Mutations in a minibinder against an AraC family transcriptional regulator

The target is an AraC family transcriptional regulator from Bacillota, or possibly one domain of it.

Target sequence: MSFYHILEYIDSHSSEPLEVQELARLCHMSYSHFAKLFRENYGRSCKEYIKYIRLNKAQDLLVNSDLDIDYIAQETGFYDSSHFIRQYKSWRGITPKQERKFIVS

Starting binder sequence: MKIKLSEEDWRALKIFLLAAIVFLDPSDELWEEVVKLKSKVFSSSDREISEEDLEVAIELMKKAKEKGLKQDFEELKKRLERKLEEARR

Computed backbone of the complex, before any changes:
């Protein structure tokens, strides 16, 4: 897999366990080479990116559906809701529940 | 007015939006605009984009490059610019 297609792969598999070592292997790179190249191109670690993609997808579900917070956490690759809520608030500045309260329609 | 993109350009646009959301800090002034466009593009089933959203995509590609995004999207940007010009004639 070309390194420049790895973001598409992560997006498609974000609800599953993702290990940076396995992503590097898919790109035919050592872990250290992959990690360095990823930071050089995108300005943050691959692990941080995986978290952000999961949180962004969770935000989309929060805004566009009435799905339970627990279900959203599971569907976006978080194994428990408490961790999801803390990560979401750290990332967005408000909780998932607060995000929904601001939705008019 | 909706503009239909080729499969290649649509995929490249999606890749750009993924790269931009990785590259930008959530506190960046562009963050919300990228997230909003990503939501529209990724929910689309027909590869159609409004003229307004196409302009936004082109401007975001320009700004992301100015901010230091290393992955190259210049050919996509040029193709989208031509598409927009054609739609406005």
């Amino acid at each position: 897999m070309s390194f420049y297609h790895i973001l598409e792969y992560i997006d498609s598999h974000s609800s599953e366990p993702l290990e940076v070592q396995e992503l590097a292997r898919l790109c035919h790179m050592s872990y250290s080479h992959f990690a360095k190249l990823f930071r050089e191109n995108y300005g943050r670690s691959c692990k941080e990116y995986i978290k952000y993609i999961r949180l962004n997808k969770a935000q989309d579900l929060l805004v566009n559906s009435d799905l339970d917070i627990d279900y959203i956490a599971q569907e976006t690759g978080f194994y428990d809701s408490s961790h999801f809520i803390r990560q979401y608030k750290s990332w967005r500045g408000i909780t998932p529940k607060q995000e929904r309260k601001f939705i008019v329609s | 007015m909706k503009i239909k993109l080729s499969e290649e350009d649509w995929r490249a646009l999606k890749i750009f939006l993924l790269a931009a959301i990785v590259f930008l800090d959530p506190s960046d002034e562009l963050w919300e605009e990228v997230v909003k466009l990503k939501s529209k593009v990724f929910s689309s089933s027909d590869r159609e984009i409004s003229e307004e959203d196409l302009e936004v995509a082109i401007e975001l590609m320009k700004k992301a490059k100015e901010k230091g995004l290393k992955q190259d999207f210049e050919e996509l940007k040029k193709r989208l610019e031509r598409k927009l010009e054609e739609a406005r004639r």

All structures here are predicted, and every judgment of binding is computed from them rather than measured.

The first trial is L18S, which would seem to leave predicted affinity for the target far lower. In the starting design, Leu18 on the binder's first helix rests against the target's Leu7 and Asp11. With serine there, the binder cannot be placed reliably on the target. Serine is short and polar, so the likely cost is the nonpolar surface that leucine supplies.

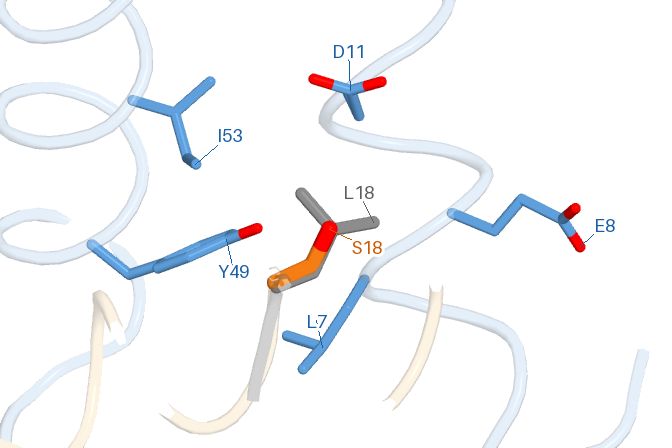
L18S near the target's Leu7, Asp11 and Tyr49, with the old side chain in gray, the new one in orange and target residues in blue. Only one of the repeated predictions is pictured each time, with dashes for its possible hydrogen bonds; the description keeps to bonds found in a majority of the models.

Per the model, binding after L18F moves sharply downward relative to the starting design. Phenylalanine keeps the position hydrophobic, yet again no dependable complex emerges. Hydrophobicity alone is apparently not enough beside the target's Leu7 and Asp11, where a rigid ring may be too bulky.

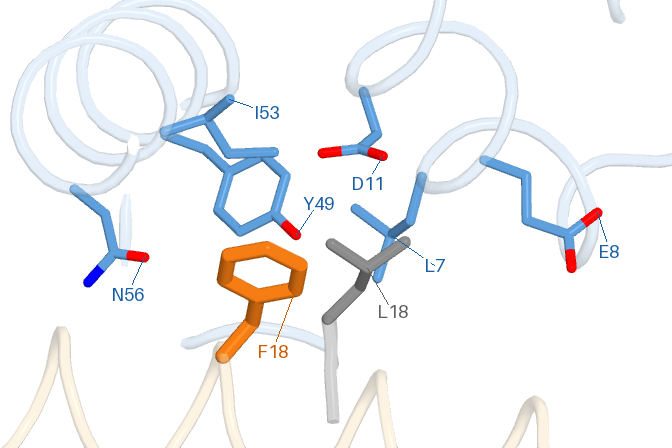
L18F with the target's Leu7, Asp11, Tyr49 and Ile53.

Our model suggests that V22I has little effect on recognition of the target. Val22, on the binder's first helix, touches the target's Tyr42, Arg44 and Tyr49 and makes a backbone hydrogen bond to Arg44. Isoleucine keeps this arrangement but trades Tyr42 for the target's Tyr52. Nearby, the binder's Asp25 gains a salt bridge to Arg44, while its Leu24 loses a backbone hydrogen bond to that residue. The changes appear to balance, and valine stays.

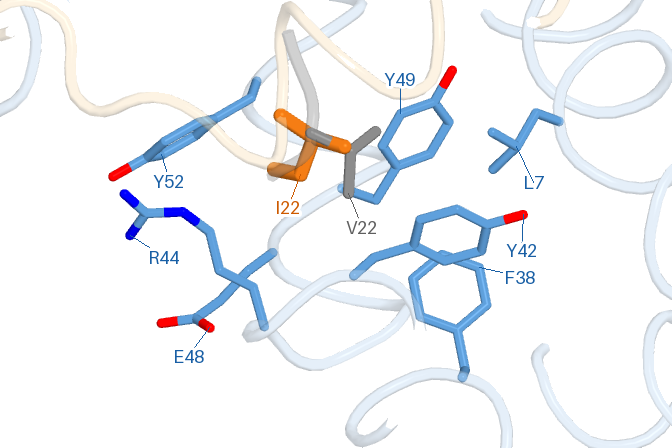
V22I among the target's Tyr42, Arg44, Tyr49 and Tyr52.

Following F23W, the binder is predicted to bind the target more weakly. Phe23, at the end of the binder's first helix, lies against the target's Tyr42. The tryptophan variant has no trustworthy docked position, so its contacts cannot be read, though the larger ring may be hard to accommodate.

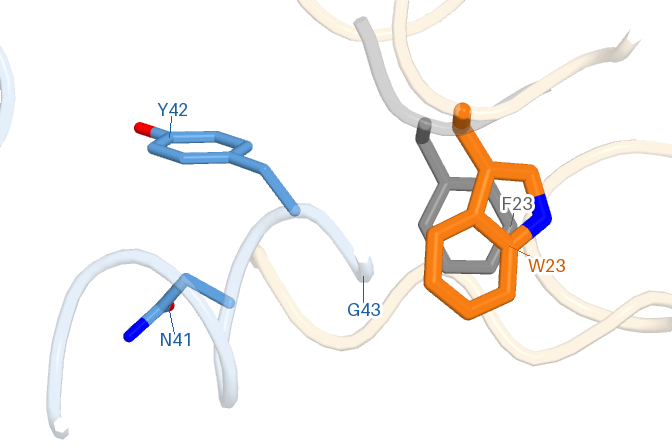
F23W beside the target's Asn41, Tyr42 and Gly43.

The computed verdict on L18M is that binding worsens. How this variant sits on the target is uncertain, but the drop is smaller than with serine or phenylalanine. Methionine is nonpolar and close to leucine in size, so it may partly replace the contact with the target's Leu7 and Asp11. Together, these substitutions suggest a preference for leucine's size and branched shape.

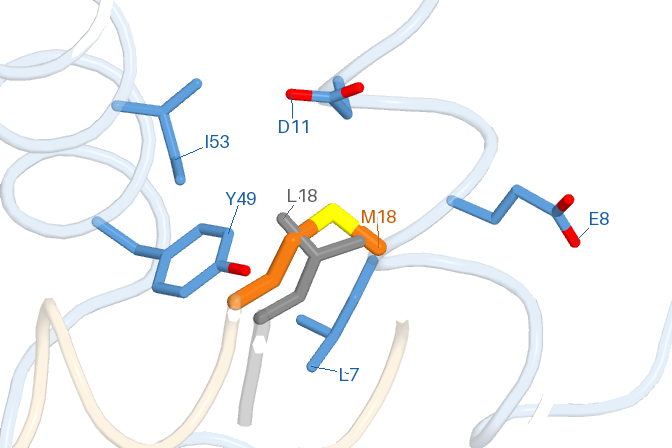
L18M with the target's Leu7, Asp11, Tyr49 and Ile53.

Following V22L, the target is expected to be bound less well than by the starting design, still the best design so far. Where valine nestles among the target's Tyr42, Arg44 and Tyr49, leucine gives no clear binding arrangement. Since the equally large isoleucine is tolerated, shape is the probable cause. Valine and isoleucine branch next to the backbone, whereas leucine branches one carbon farther out.

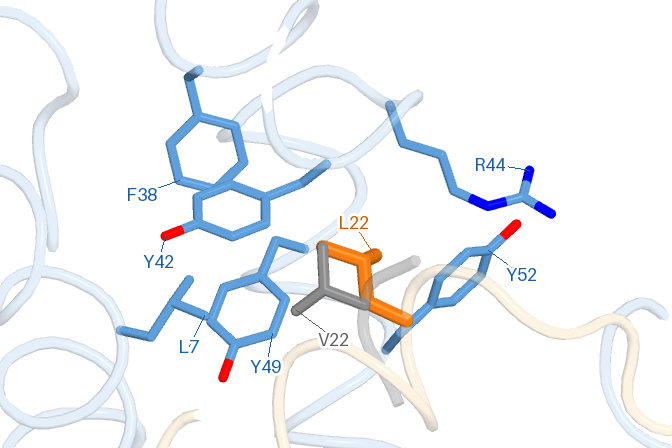
V22L among the target's Tyr42, Arg44, Tyr49 and Tyr52.

It would seem that E32D leaves predicted affinity about where it was. Glu32, on the binder's second helix, forms a salt bridge with the target's Arg92, while the shorter aspartate makes no lasting contact. That bridge probably contributes little. The mutation is not kept.

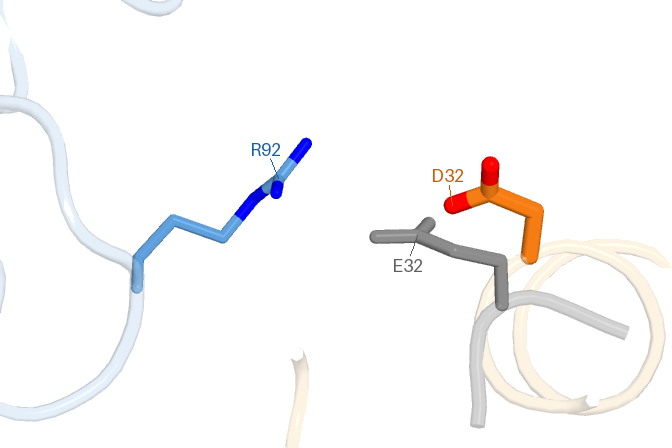
E32D and the target's Arg92.

Per the model, binding after S39R moves upward. Ser39, on the binder's second helix, only grazes the target's Asp60 and Asn64. Arginine has the length and positive charge to form a salt bridge with Asp60, a plausible source of the gain.

Contacts along the binder's first helix shift too, and may contribute. Its Ile15 meets the target's Glu8, its Leu18 gains a backbone hydrogen bond to the target's Tyr49, and its Val22 exchanges the target's Tyr42 for Tyr52. The binder's Leu24 loses its backbone bond to the target's Arg44. The S39R variant becomes the best design so far.

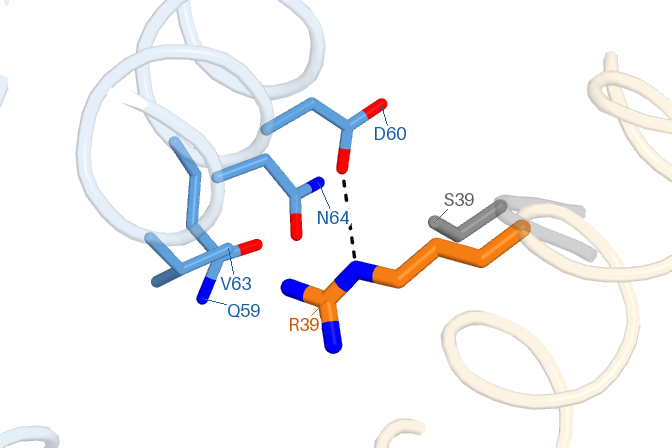
S39R with the target's Gln59, Asp60, Val63 and Asn64.

Our model suggests that adding K2R does not appreciably affect recognition of the target. The position lies on the binder's first strand, where neither lysine nor arginine makes a sustained contact with the target. The swap also preserves charge, so there is little reason for binding to change. Lys2 stays.

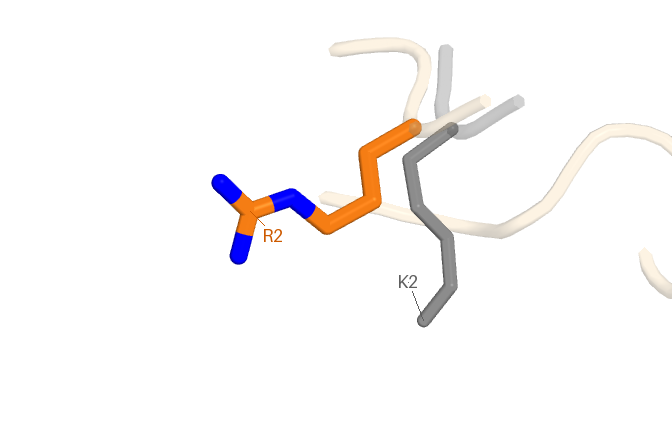
K2R, with no target residue close enough to be drawn.

Following A19D, the binder is predicted to hold the target more weakly. Ala19, on the binder's first helix, sits against the target's Tyr42. Aspartate still touches that ring, but the binder's Gln71 loses contact with the target's Tyr4. A carboxylate is costly to shield from water, and an aromatic neighbour probably offers little compensation. Alanine is retained.

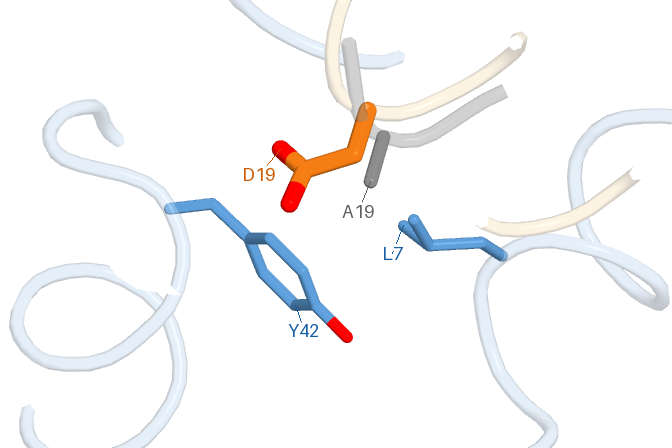
A19D beside the target's Leu7 and Tyr42.

For Q71A, the computed verdict is greatly improved binding. Gln71, in a binder loop, touches the target's Tyr4 and Tyr42 and hydrogen-bonds to the latter. Alanine gives up that bond and the Tyr4 contact, but lies against both Asn41 and Tyr42 of the target, with a hydrogen bond from its own backbone to that of Asn41. The binder's Ile15 and Pro26 also pick up the target's Tyr4 and Arg92, respectively. Removing the long side chain plausibly lets the loop settle close enough for the main chains to pair. Q71A joins S39R in the best design so far.

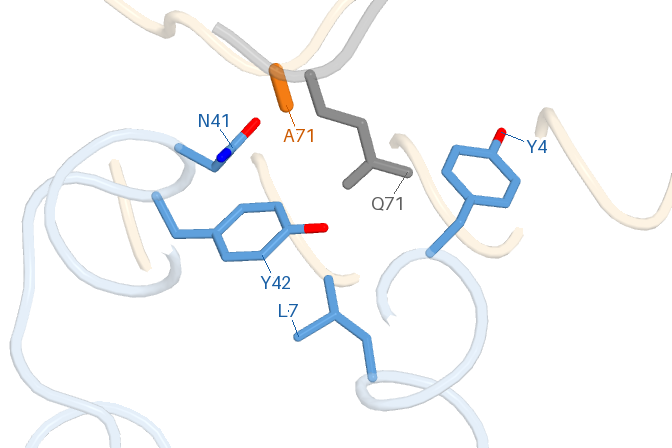
Q71A with the target's Tyr4, Leu7, Asn41 and Tyr42.

Following K77A, the target is expected to be bound about as well as by the best design so far. Neither lysine nor alanine at this site on the binder's fourth helix engages the target steadily. The new contacts of the binder's Ile15 and Pro26 disappear without evident cost, which suggests they are not the main benefit of Q71A. K77A is not carried forward.

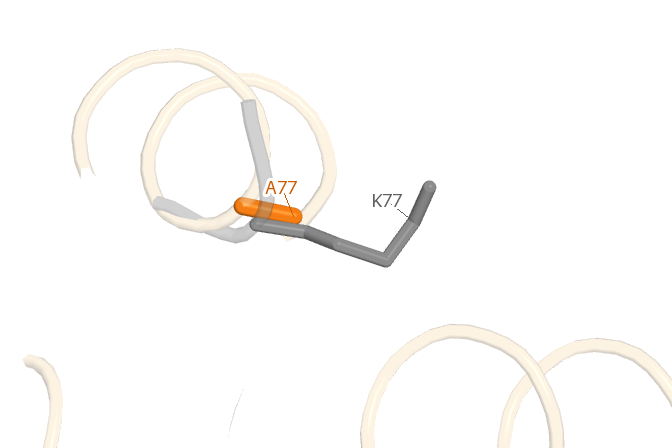
K77A, with no target residue near enough to show.

E48S would seem to leave modelled affinity essentially unchanged. On the binder's second strand, neither glutamate nor serine has a regular partner on the target. Elsewhere, the binder's Val22 stops leaning on the target's Arg44, and its Pro26 parts from the target's Arg92, with no apparent penalty. Glu48 stays.

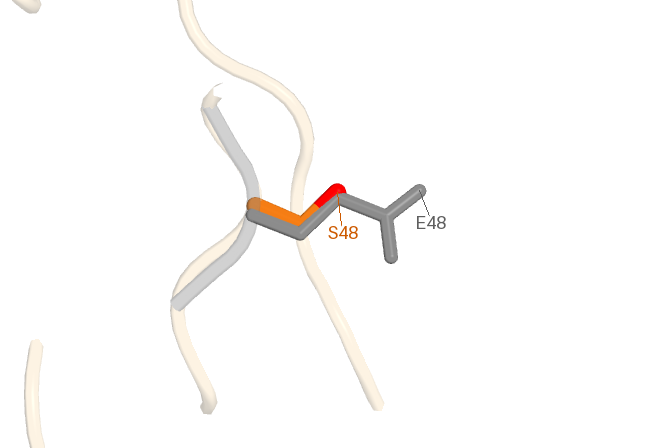
E48S, with no target residue within drawing range.

Per the model, binding after I21V moves upward relative to the best design so far. Ile21, on the binder's first helix, touches the target's Asn56, and so does the smaller valine. The same Val22 and Pro26 contacts lapse as in the previous trial, and the binder's Lys38 loses its hydrogen bond to Asn56. These losses do not explain the gain, although removing a methyl group might ease crowding. I21V is carried forward with S39R and Q71A.

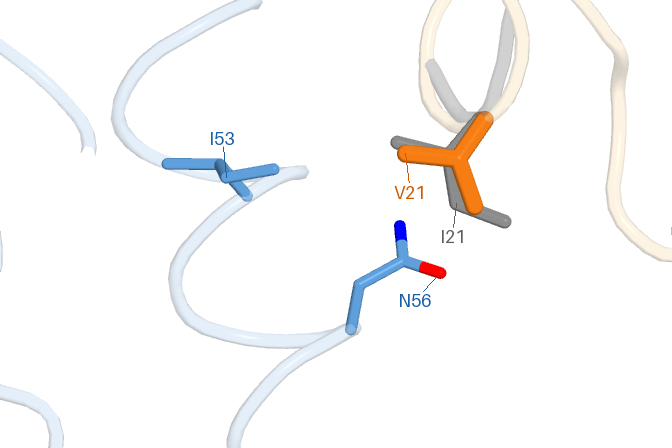
I21V beside the target's Ile53 and Asn56.

Our model suggests that K77A, tried on this updated design, leaves recognition much the same. The position again has no stable contact with the target before or after the mutation. The binder's Pro26 regains the target's Arg92, a contact that seems to come and go with little consequence. Lys77 is retained.

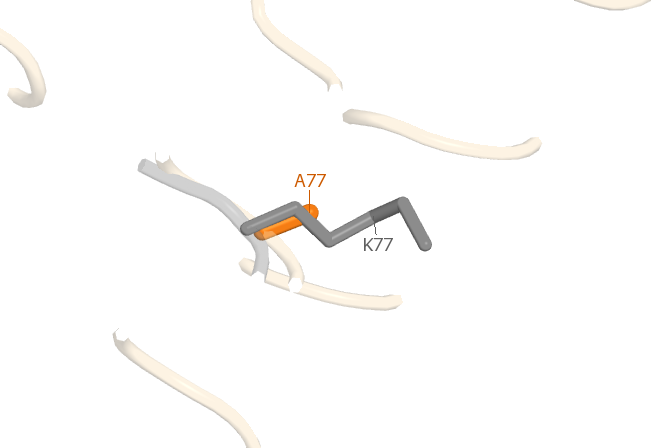
K77A, with no target residue close enough to appear.

Following E32R, the binder is predicted to bind about as strongly as before. The salt bridge from the binder's Glu32 to the target's Arg92 gives way to two positive charges close together. As with E32D, the pairing appears dispensable, perhaps because water screens these flexible side chains. The mutation is not kept.

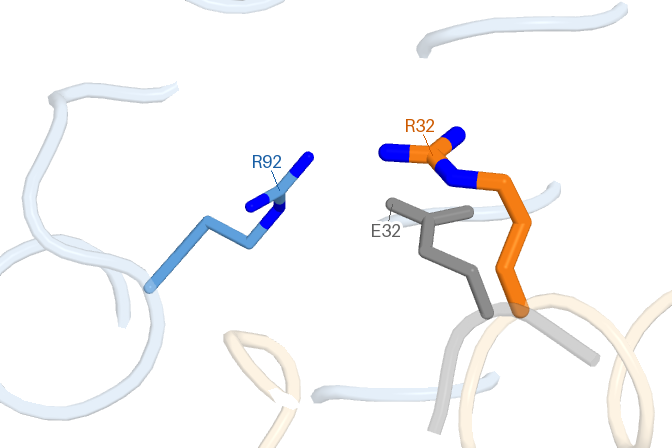
E32R and the target's Arg92.

The computed verdict on L69F is weaker binding. Leu69, in the same binder loop as Ala71, rests against the target's Tyr42, whereas phenylalanine holds no consistent contact with the target. Aromatic rings can pair well, but this one probably cannot adopt a suitable angle in the space leucine fills. Leu69 stays.

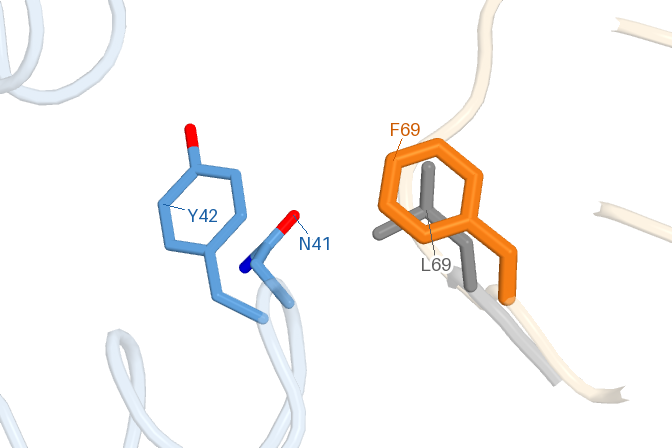
L69F near the target's Asn41 and Tyr42.

Following A19Q, the target is expected to be bound far less well than by the best design so far. Glutamine keeps alanine's contact with the target's Tyr42 and also reaches its Leu7, while the binder's Val22 and Pro26 again lean on the target's Arg44 and Arg92. However, the binder's Leu69 leaves Tyr42, and its Ala71 loses both the backbone hydrogen bond and the close contact with the target's Asn41. The longer side chain seems to wedge that loop away. Taken with A19D, this suggests that position 19 suits a small, nonpolar residue, and alanine stays.

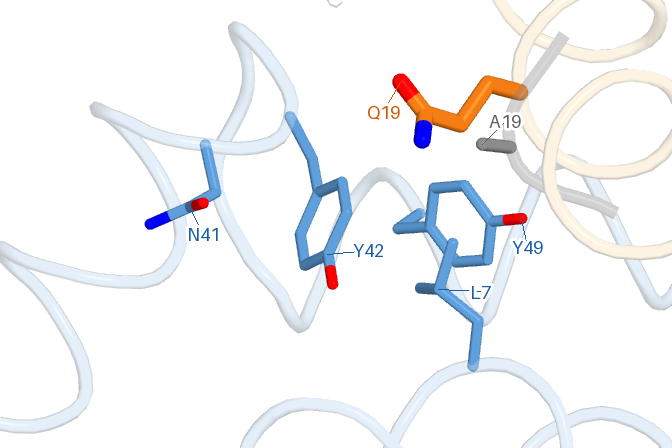
A19Q with the target's Leu7, Asn41, Tyr42 and Tyr49.

The best design overall carries I21V, S39R and Q71A. It is predicted to bind far better than the starting design, and its interface is modelled with confidence.

Final binder sequence: MKIKLSEEDWRALKIFLLAAVVFLDPSDELWEEVVKLKRKVFSSSDREISEEDLEVAIELMKKAKEKGLKADFEELKKRLERKLEEARR

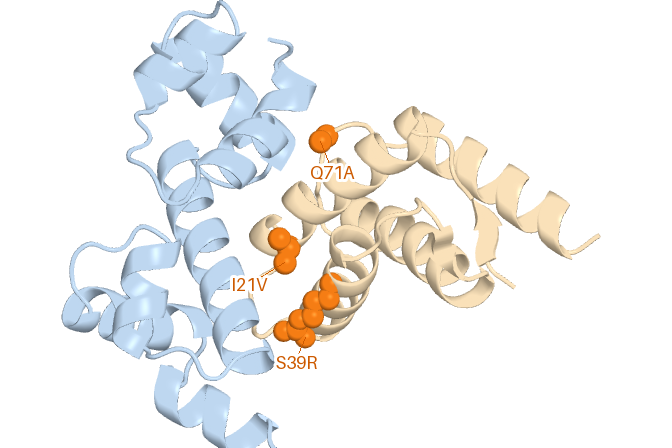
The whole final complex, with the target in pale blue, the binder in pale orange and the side chains that differ from the start as orange spheres.

The predictions favor a closely fitted, mostly nonpolar face on the binder's first helix. Position 18 prefers leucine against the target's Leu7 and Asp11, and position 19 prefers alanine against its Tyr42. At 21, valine does better than isoleucine beside the target's Asn56. Position 22 accepts valine or isoleucine, and the final valine lies against the target's Tyr49, Tyr52 and Ile53 while keeping the backbone bond to its Arg44.

Around that helix, the predictions favor leucine at 69 and a small alanine at 71, in a loop that lies along the target's Tyr42 and pairs with the backbone of its Asn41 through the binder's Lys70 and Ala71. They also favor arginine at 39, which reaches the target's Asp60 and, in the final design, hydrogen-bonds to its Gln59. The binder's Arg11, Ile15, Pro26, Trp31 and Phe73 extend the interface, but no trial tests their importance. Charge pairing at 32 appears optional, and the mutations tried at 2, 48 and 77 offer no gain.

The changes predicted to weaken binding, and so the ones to avoid, are serine, phenylalanine or methionine at 18, larger polar or charged residues at 19, leucine at 22, tryptophan at 23 and phenylalanine at 69. Near the target's Asn41 and Tyr42 especially, the predictions favor leaving room for the binder's loop over adding bulk.